On the DUF1059 domain-containing protein, the nanobody studied here covers a helical surface where methionines and other nonpolar side chains lie among glutamines. All structures and binding effects described are computed, not measured, and may be mistaken.

Target sequence: MKTMTCEQLGGACDAEFQAETFDEIAQKAQQHGMEMLEIQDPGHLEAMQRIQVLMQDPQAMNNWYEGKQKEFENLPEDS

Starting nanobody: ELQLVESGGGLVQAGGSLTVSCAASGFTVFFLRDGWSRQAPGKERELVAGIIGFTTKTYADTVKGRFTISRDNAKNTLYLQMNSLKPEDTAMYYCAREVWDPKRGRWETYWGQGTQVTVSG

The two are predicted to dock like this:
Amino acid sequence: MKTMTCEQLGGACDAEFQAETFDEIAQKAQQHGMEMLEIQDPGHLEAMQRIQVLMQDPQAMNNWYEGKQKEFENLPEDS
Amino acid sequence: ELQLVESGGGLVQAGGSLTVSCAASGFTVFFLRDGWSRQAPGKERELVAGIIGFTTKTYADTVKGRFTISRDNAKNTLYLQMNSLKPEDTAMYYCAREVWDPKRGRWETYWGQGTQVTVSG
Repeated sequence: MKTMTCEQLGGACDAEFQAETFDEIAQKAQQHGMEMLEIQDPGHLEAMQRIQVLMQDPQAMNNWYEGKQKEFENLPEDS
Repeated sequence: ELQLVESGGGLVQAGGSLTVSCAASGFTVFFLRDGWSRQAPGKERELVAGIIGFTTKTYADTVKGRFTISRDNAKNTLYLQMNSLKPEDTAMYYCAREVWDPKRGRWETYWGQGTQVTVSG
């Protein structure tokens, strides 16, 4: 079990996501982003625009995803 | 396993309207793109509408102004609202979702089985 924050994933807040794998972390972060979009949170709208640009370029998204996965792998386990 | 199941197809008269749905189930993964494509007999599959990431929507020129893509994230369901239907819209409609494949380090597209839309007129 490891923890990453919304900010570590390019977001705008201190929300935490906990999971055994990075793929689960990424899914939780995506769900969080969709919820913030539904309530039109101003800080998250700005952060989502940045990731939205990356999402239009599959190679850039590959690099982002693999990089964050390596960050997850290098994190200590939660207590 | 990820499953995409289309529904809502049928027979409709020209000028009519129809909504098709795509329910995603099985497991949840980070996804990059959702979309609808269609294939008429003897023709290649063509992209009709898509959502990139959270908000960016794209449409084929042949359907702009008539079709609307949307996604209900709580239901994990993708929709295509089709208005002002023409006989030329007759096709099998497939939904697709592009998701990360961690074993291959790349994005892979999963397809549904399709739902038939037939426009008579």

Numbering runs sequentially along each chain, without an antibody scheme. Each round makes substitutions in the parent sequence, the best nanobody so far.

Round 1 changes valine 29 to proline in CDR1 and tryptophan 107 to tyrosine in CDR3. The valine grazes target Gln27 and Gln30, and the tryptophan rests against target Met61. Predicted affinity rises, and both substitutions are kept. Pro29 makes no lasting contact, while Tyr107 hydrogen-bonds to the backbone of target Met55. Other contacts shift, with binder Phe27 gaining target Glu24 and Gln27. The new bond or a stiffer CDR1 could be responsible.

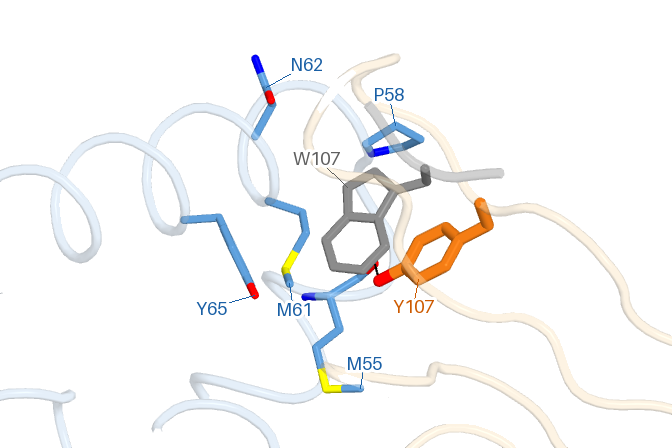
Tryptophan 107 to tyrosine near target Met55 and Met61, with the old side chain gray, the new one orange and target residues blue. Each close-up shows one of several predicted models, with close polar atoms joined by dashes; the description keeps to bonds found in a majority of the models.

Round 2 changes leucine 32 to glutamate and tryptophan 100 to phenylalanine. The leucine touches target Met55 and Gln56; the tryptophan spans target Pro58, Met61, Asn62 and Tyr65. The pair is predicted to be very harmful. No reliable binding geometry emerges, but a charge beside methionine and a smaller ring are both plausible costs.

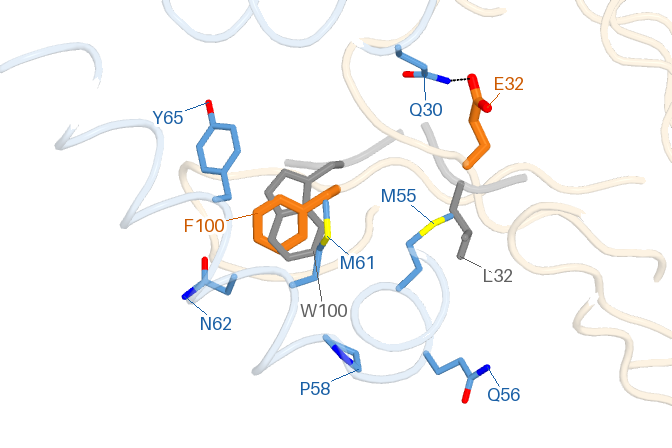
Tryptophan 100 to phenylalanine and leucine 32 to glutamate, with target Met55, Met61 and Tyr65.

Round 3 changes phenylalanine 30 to tryptophan and, in CDR2, phenylalanine 54 to glutamate. The first ring meets target Ala26, Gln30, Met55 and Met61, the second a patch including target Leu37, Met48 and Ile51. Predicted affinity falls steeply. The complex is uncertain, though a carboxylate would probably suit that oily patch poorly.

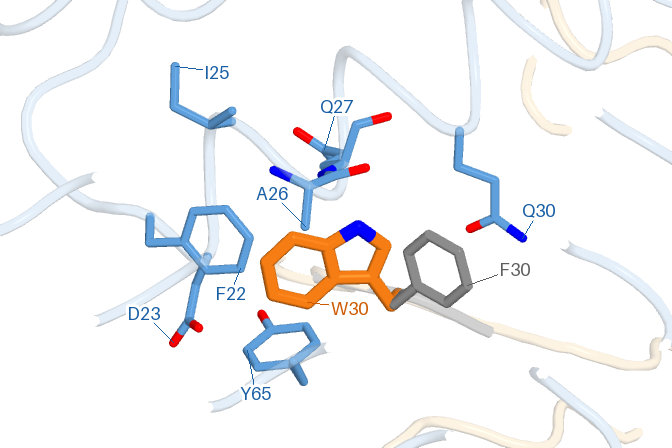
Phenylalanine 30 to tryptophan, overlaid on the parent's pose, near target Ala26, Gln30 and Tyr65.

In round 4, leucine 32 to phenylalanine accompanies tyrosine 107 to leucine. Both original residues engage target Met55, through packing and a hydrogen bond respectively. The variant is predicted to bind far more weakly and cannot be placed with confidence. Crowding at position 32 or loss of the tyrosine hydroxyl may contribute.

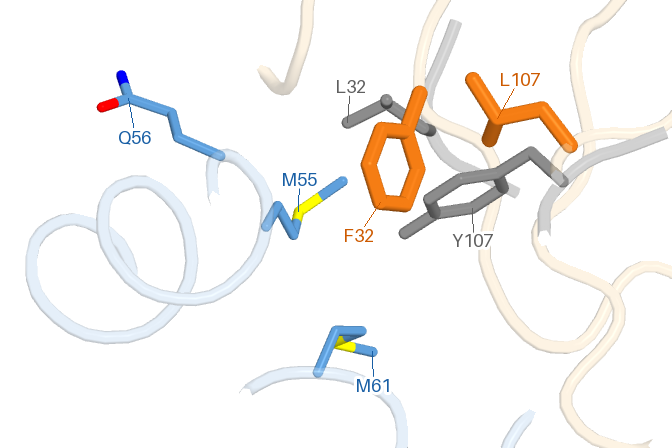
Leucine 32 to phenylalanine and tyrosine 107 to leucine, with target Met55, Gln56 and Met61.

Round 5 combines phenylalanine 27 to arginine with phenylalanine 30 to tryptophan. Binder Phe27 lies along target Asp23, Glu24 and Gln27, and binder Phe30 reaches target Ala26 and Met61. The predicted harm is large, and the binding mode unresolved. Nearby acids might welcome arginine, but lost aromatic packing or excess bulk at position 30 may outweigh that attraction.

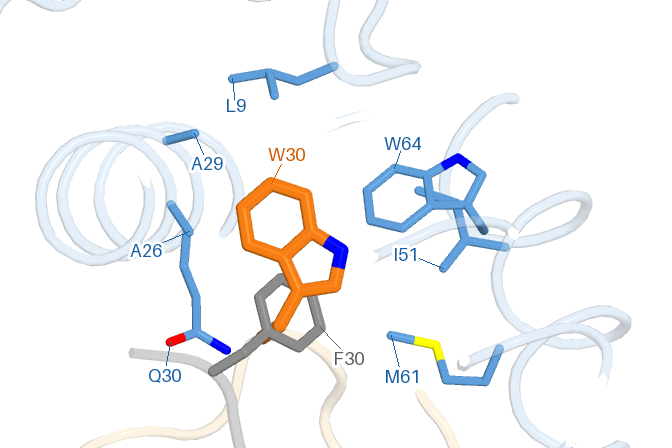
Phenylalanine 30 to tryptophan among target Ala26, Gln30, Met61 and Trp64.

Round 6 changes leucine 32 to isoleucine and glycine 53 to lysine. The leucine contacts target Met55 and Gln56, while the glycine skims target Gln52 and Met55. The pair is predicted to be harmless, without benefit, so the parent sequence stays. Ile32 retains target Met55 and Lys53 forms a backbone hydrogen bond to target Gln52, but binder Phe54 and Thr56 lose their bonds to that glutamine. Gains and losses appear to cancel.

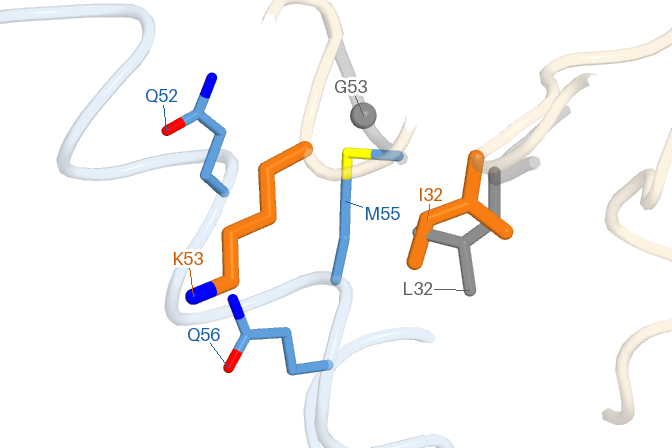
Leucine 32 to isoleucine and glycine 53 to lysine, with target Gln52, Met55 and Gln56.

Round 7 changes threonine 28 to arginine and phenylalanine 54 to asparagine. The threonine hardly reaches target Gln27, whereas the ring covers the patch around target Leu37 and Met48. Predicted affinity drops sharply, leaving no dependable model. As in round 3, a polar replacement for that ring is the likelier cause.

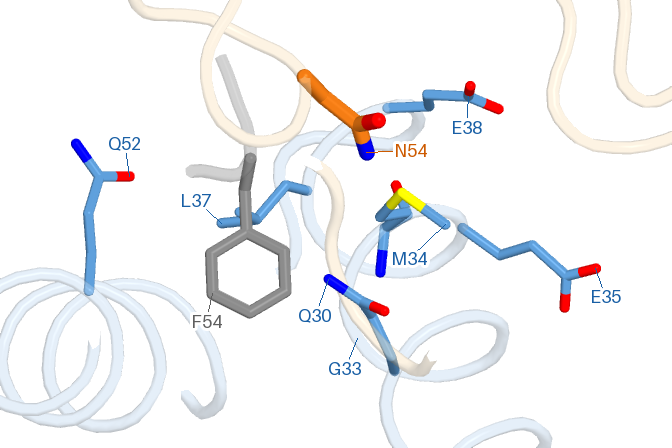
Phenylalanine 54 to asparagine, overlaid on the parent's pose, near target Met34, Leu37 and Gln52.

Round 8 pairs isoleucine 52 to methionine with tyrosine 107 to aspartate. The isoleucine leans on target Gln56, and the tyrosine bonds to the backbone of target Met55. Much weaker binding is predicted. The new contacts are uncertain, but aspartate is probably too short to preserve the bond.

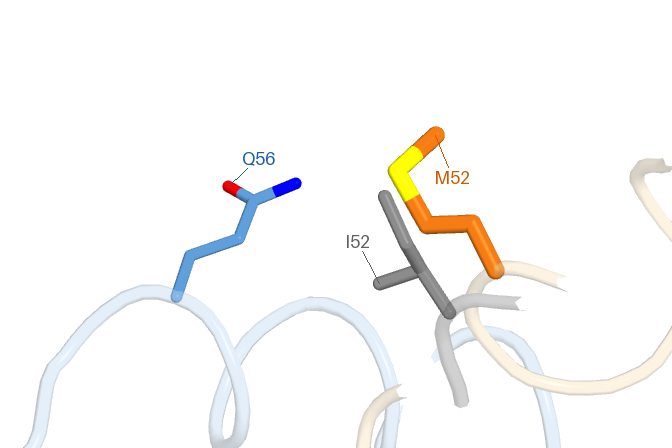
Isoleucine 52 to methionine beside target Gln56.

Round 9 changes phenylalanine 31 to leucine and isoleucine 52 to aspartate. The ring lies against target Gln30 and Met34, the isoleucine against target Gln56. Together the substitutions are predicted to be very harmful, with no convincing arrangement of the complex. Either the missing ring or the added charge could matter.

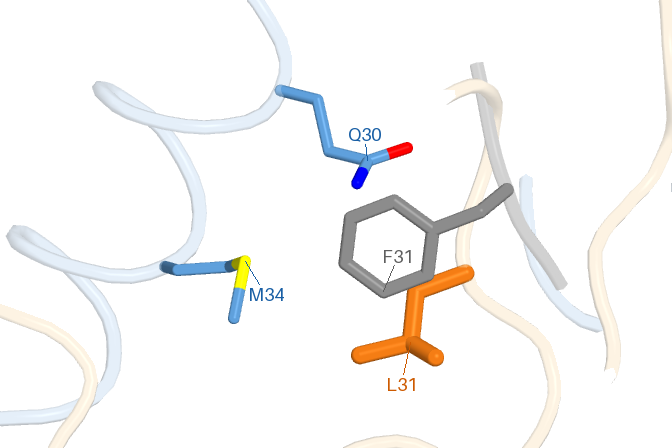
Phenylalanine 31 to leucine beside target Gln30 and Met34.

Round 10 changes isoleucine 52 to serine and threonine 55 to glycine, replacing residues that touch target Gln56 and Leu37 respectively. The variant is predicted to bind more tightly and becomes the parent sequence. Binder Ser52 hydrogen-bonds to target Gln52, while Gly55 has no persistent partner and binder Phe54 loses its backbone bond to that glutamine. A small hydroxyl side chain may suit the amide, or glycine may ease the CDR2 turn.

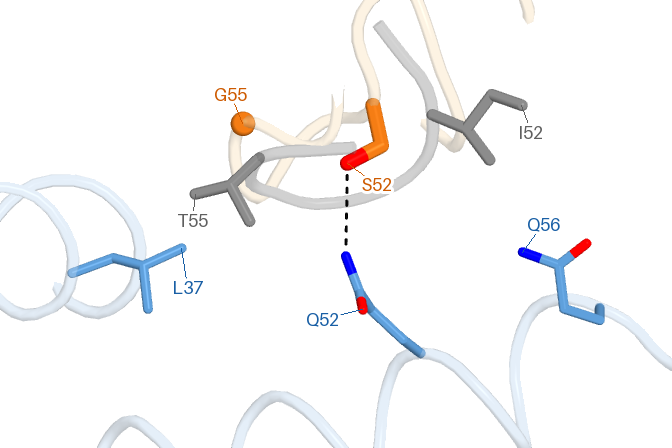
Isoleucine 52 to serine and threonine 55 to glycine, with target Leu37, Gln52 and Gln56.

Round 11 joins phenylalanine 31 to leucine with tryptophan 100 to phenylalanine. The original rings cover target Gln30 and Met34, and the stretch from target Pro58 to Tyr65. Predicted affinity falls a long way, and the nanobody's placement is unclear. Both side chains shrink, which suggests lost packing.

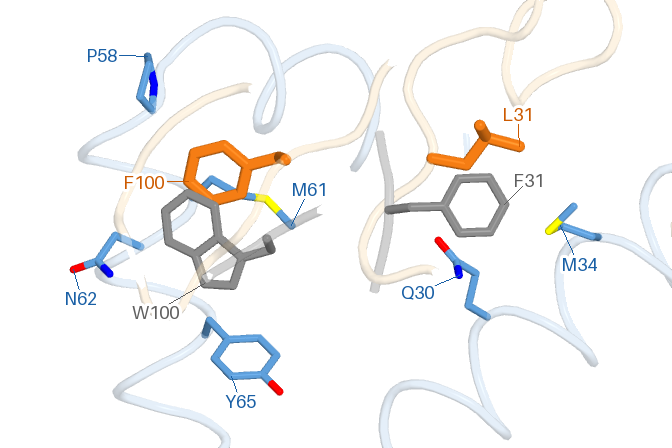
Tryptophan 100 to phenylalanine and phenylalanine 31 to leucine, with target Met34, Met61 and Tyr65.

Round 12 changes threonine 28 to histidine and proline 102 to glycine. The threonine brushes target Gln27, and the proline sits on target Tyr65. Binding is predicted to be far weaker. His28 remains peripheral, and Gly102 scarcely reaches the tyrosine. Removing proline may cost both packing and CDR3 rigidity.

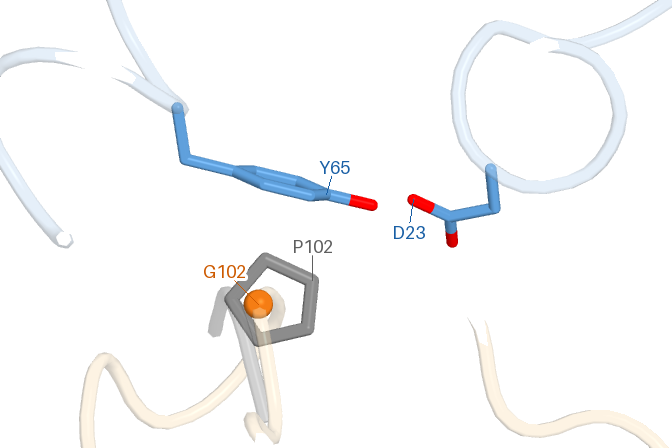
Proline 102 to glycine near target Asp23 and Tyr65.

Round 13 changes glycine 105 to tyrosine and tyrosine 107 to phenylalanine. The glycine lightly touches target Pro58 and Asn62; the tyrosine bonds to the backbone of target Met55. The pair is predicted to be strongly harmful, and no trustworthy geometry results. Phenylalanine lacks the hydroxyl for bonding, although bulk at position 105 could also distort the loop.

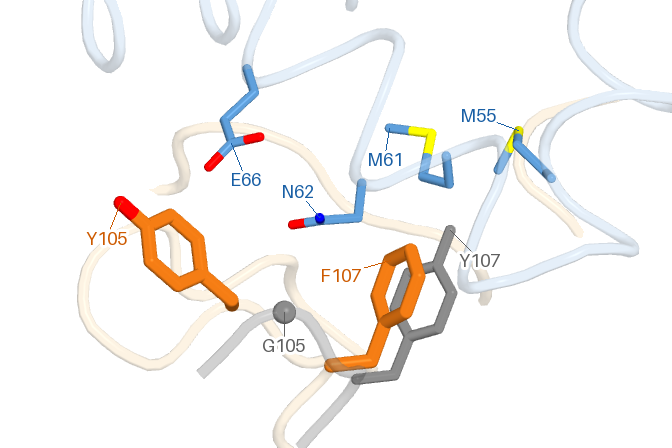
Tyrosine 107 to phenylalanine and glycine 105 to tyrosine, with target Met55, Met61 and Asn62.

Round 14 changes phenylalanine 30 to tyrosine and phenylalanine 31 to serine. Both rings contact target Gln30, and the second also covers target Met34. Predicted affinity falls greatly. Binder Tyr30 keeps the old contacts and adds target Trp64 and Tyr65, while Ser31 retains only a backbone hydrogen bond to target Gln30. Lost packing at position 31, or a poorly accommodated hydroxyl at 30, may explain the fall.

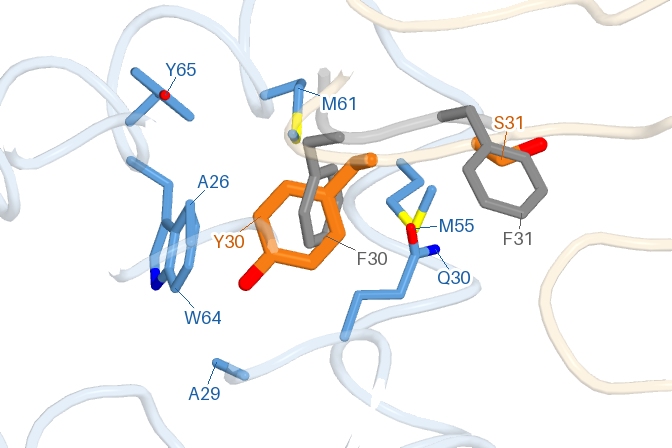
Phenylalanine 30 to tyrosine and phenylalanine 31 to serine, with target Gln30, Met61 and Trp64.

Round 15 changes lysine 103 to arginine, at a position with no stable target contact. The substitution is predicted to be neutral and is not kept. Arginine likewise finds no partner, presumably leaving the same charge in solvent.

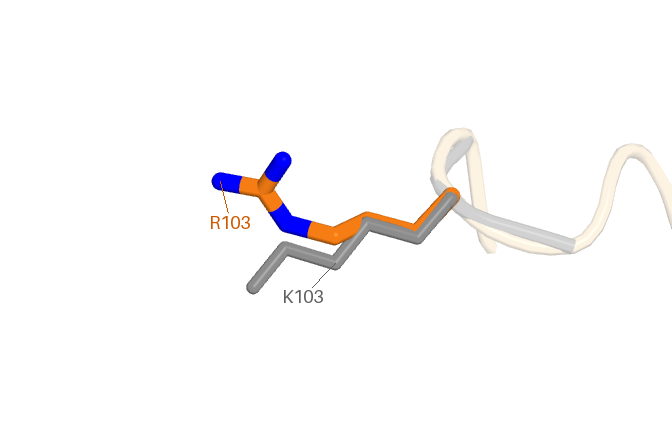
Lysine 103 to arginine, with no target residue near enough to draw.

Round 16 changes glycine 53 to threonine, where the glycine now just brushes target Gln30 and Met34. The substitution is predicted to be helpful and is carried forward. Thr53 packs against target Met34 and hydrogen-bonds to target Gln52, while binder Phe54 trades target Ile51 and Met55 for Leu45 and Gln49. Threonine's methyl and hydroxyl seem to match this mixed surface.

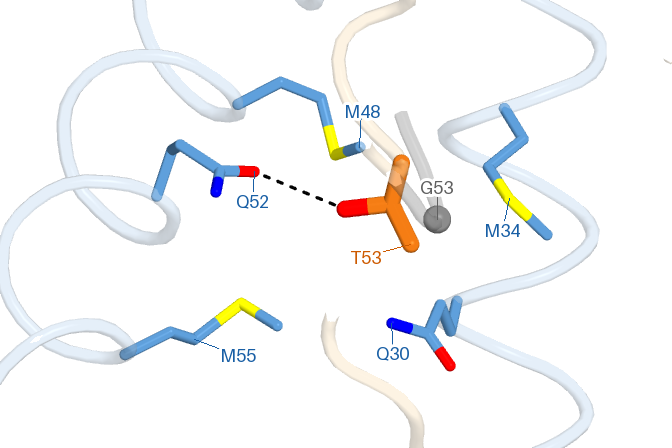
Glycine 53 to threonine among target Met34, Met48 and Gln52.

Round 17 changes phenylalanine 30 to leucine and phenylalanine 54 to tryptophan. The first ring's partners include target Met55, Met61 and Trp64; the second meets target Leu37, Leu45, Met48, Gln49 and Gln52. The variant is predicted to bind more weakly. Leu30 loses target Met55 and Trp64, Trp54 keeps only target Leu37 and Gln52, and binder Thr53 loses its hydrogen bond. Shape apparently matters as well as hydrophobicity.

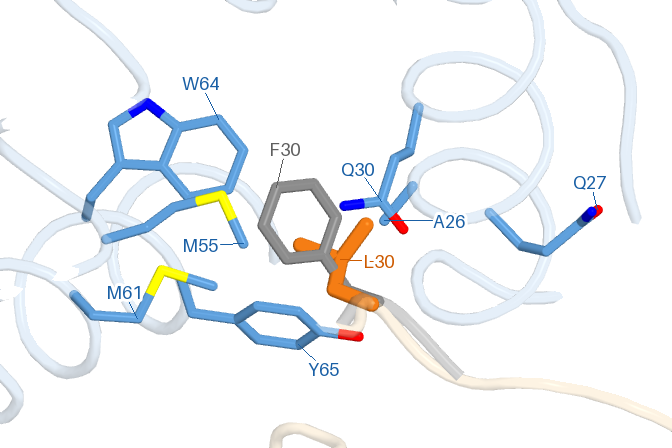
Phenylalanine 30 to leucine among target Ala26, Met55, Met61 and Trp64.

The best design comes from round 16 and is predicted to bind far more tightly than the start. It carries Pro29, Ser52, Thr53, Gly55 and Tyr107.

Final sequence: ELQLVESGGGLVQAGGSLTVSCAASGFTPFFLRDGWSRQAPGKERELVAGISTFGTKTYADTVKGRFTISRDNAKNTLYLQMNSLKPEDTAMYYCAREVWDPKRGRYETYWGQGTQVTVSG

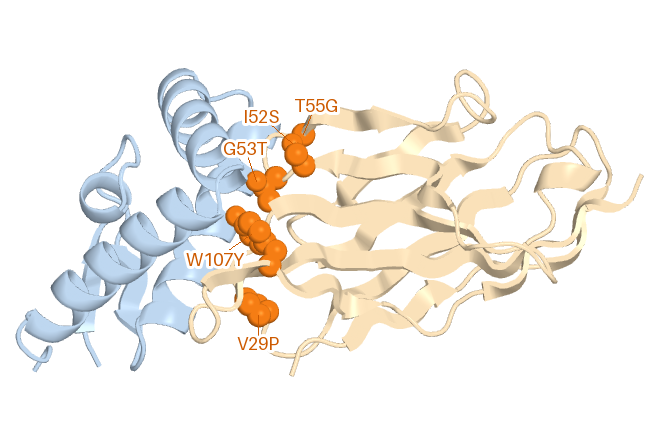
The final complex, with the target pale blue, the binder pale orange and side chains that differ from the start as orange spheres.

The predictions favor a binder that lays aromatic rings across these helices: Phe27 by target Glu24 and Gln27, Phe30 between target Ala26 and Met61, Phe31 on target Met34, Phe54 by target Leu37 and Met48, and Trp100 with Pro102 on target Tyr65. Around them, they favor a medium aliphatic residue at binder position 32, small hydroxyl residues at 52 and 53 near target Gln52, and a tyrosine at 107 that bonds to the backbone of target Met55. They disfavor variants that resize the central rings, put polar residues in their place, remove the hydroxyl at 107 or replace Pro102 with glycine. Because these losses all come from paired substitutions, each position's share remains an inference; only the predicted gain from Thr53 is isolated.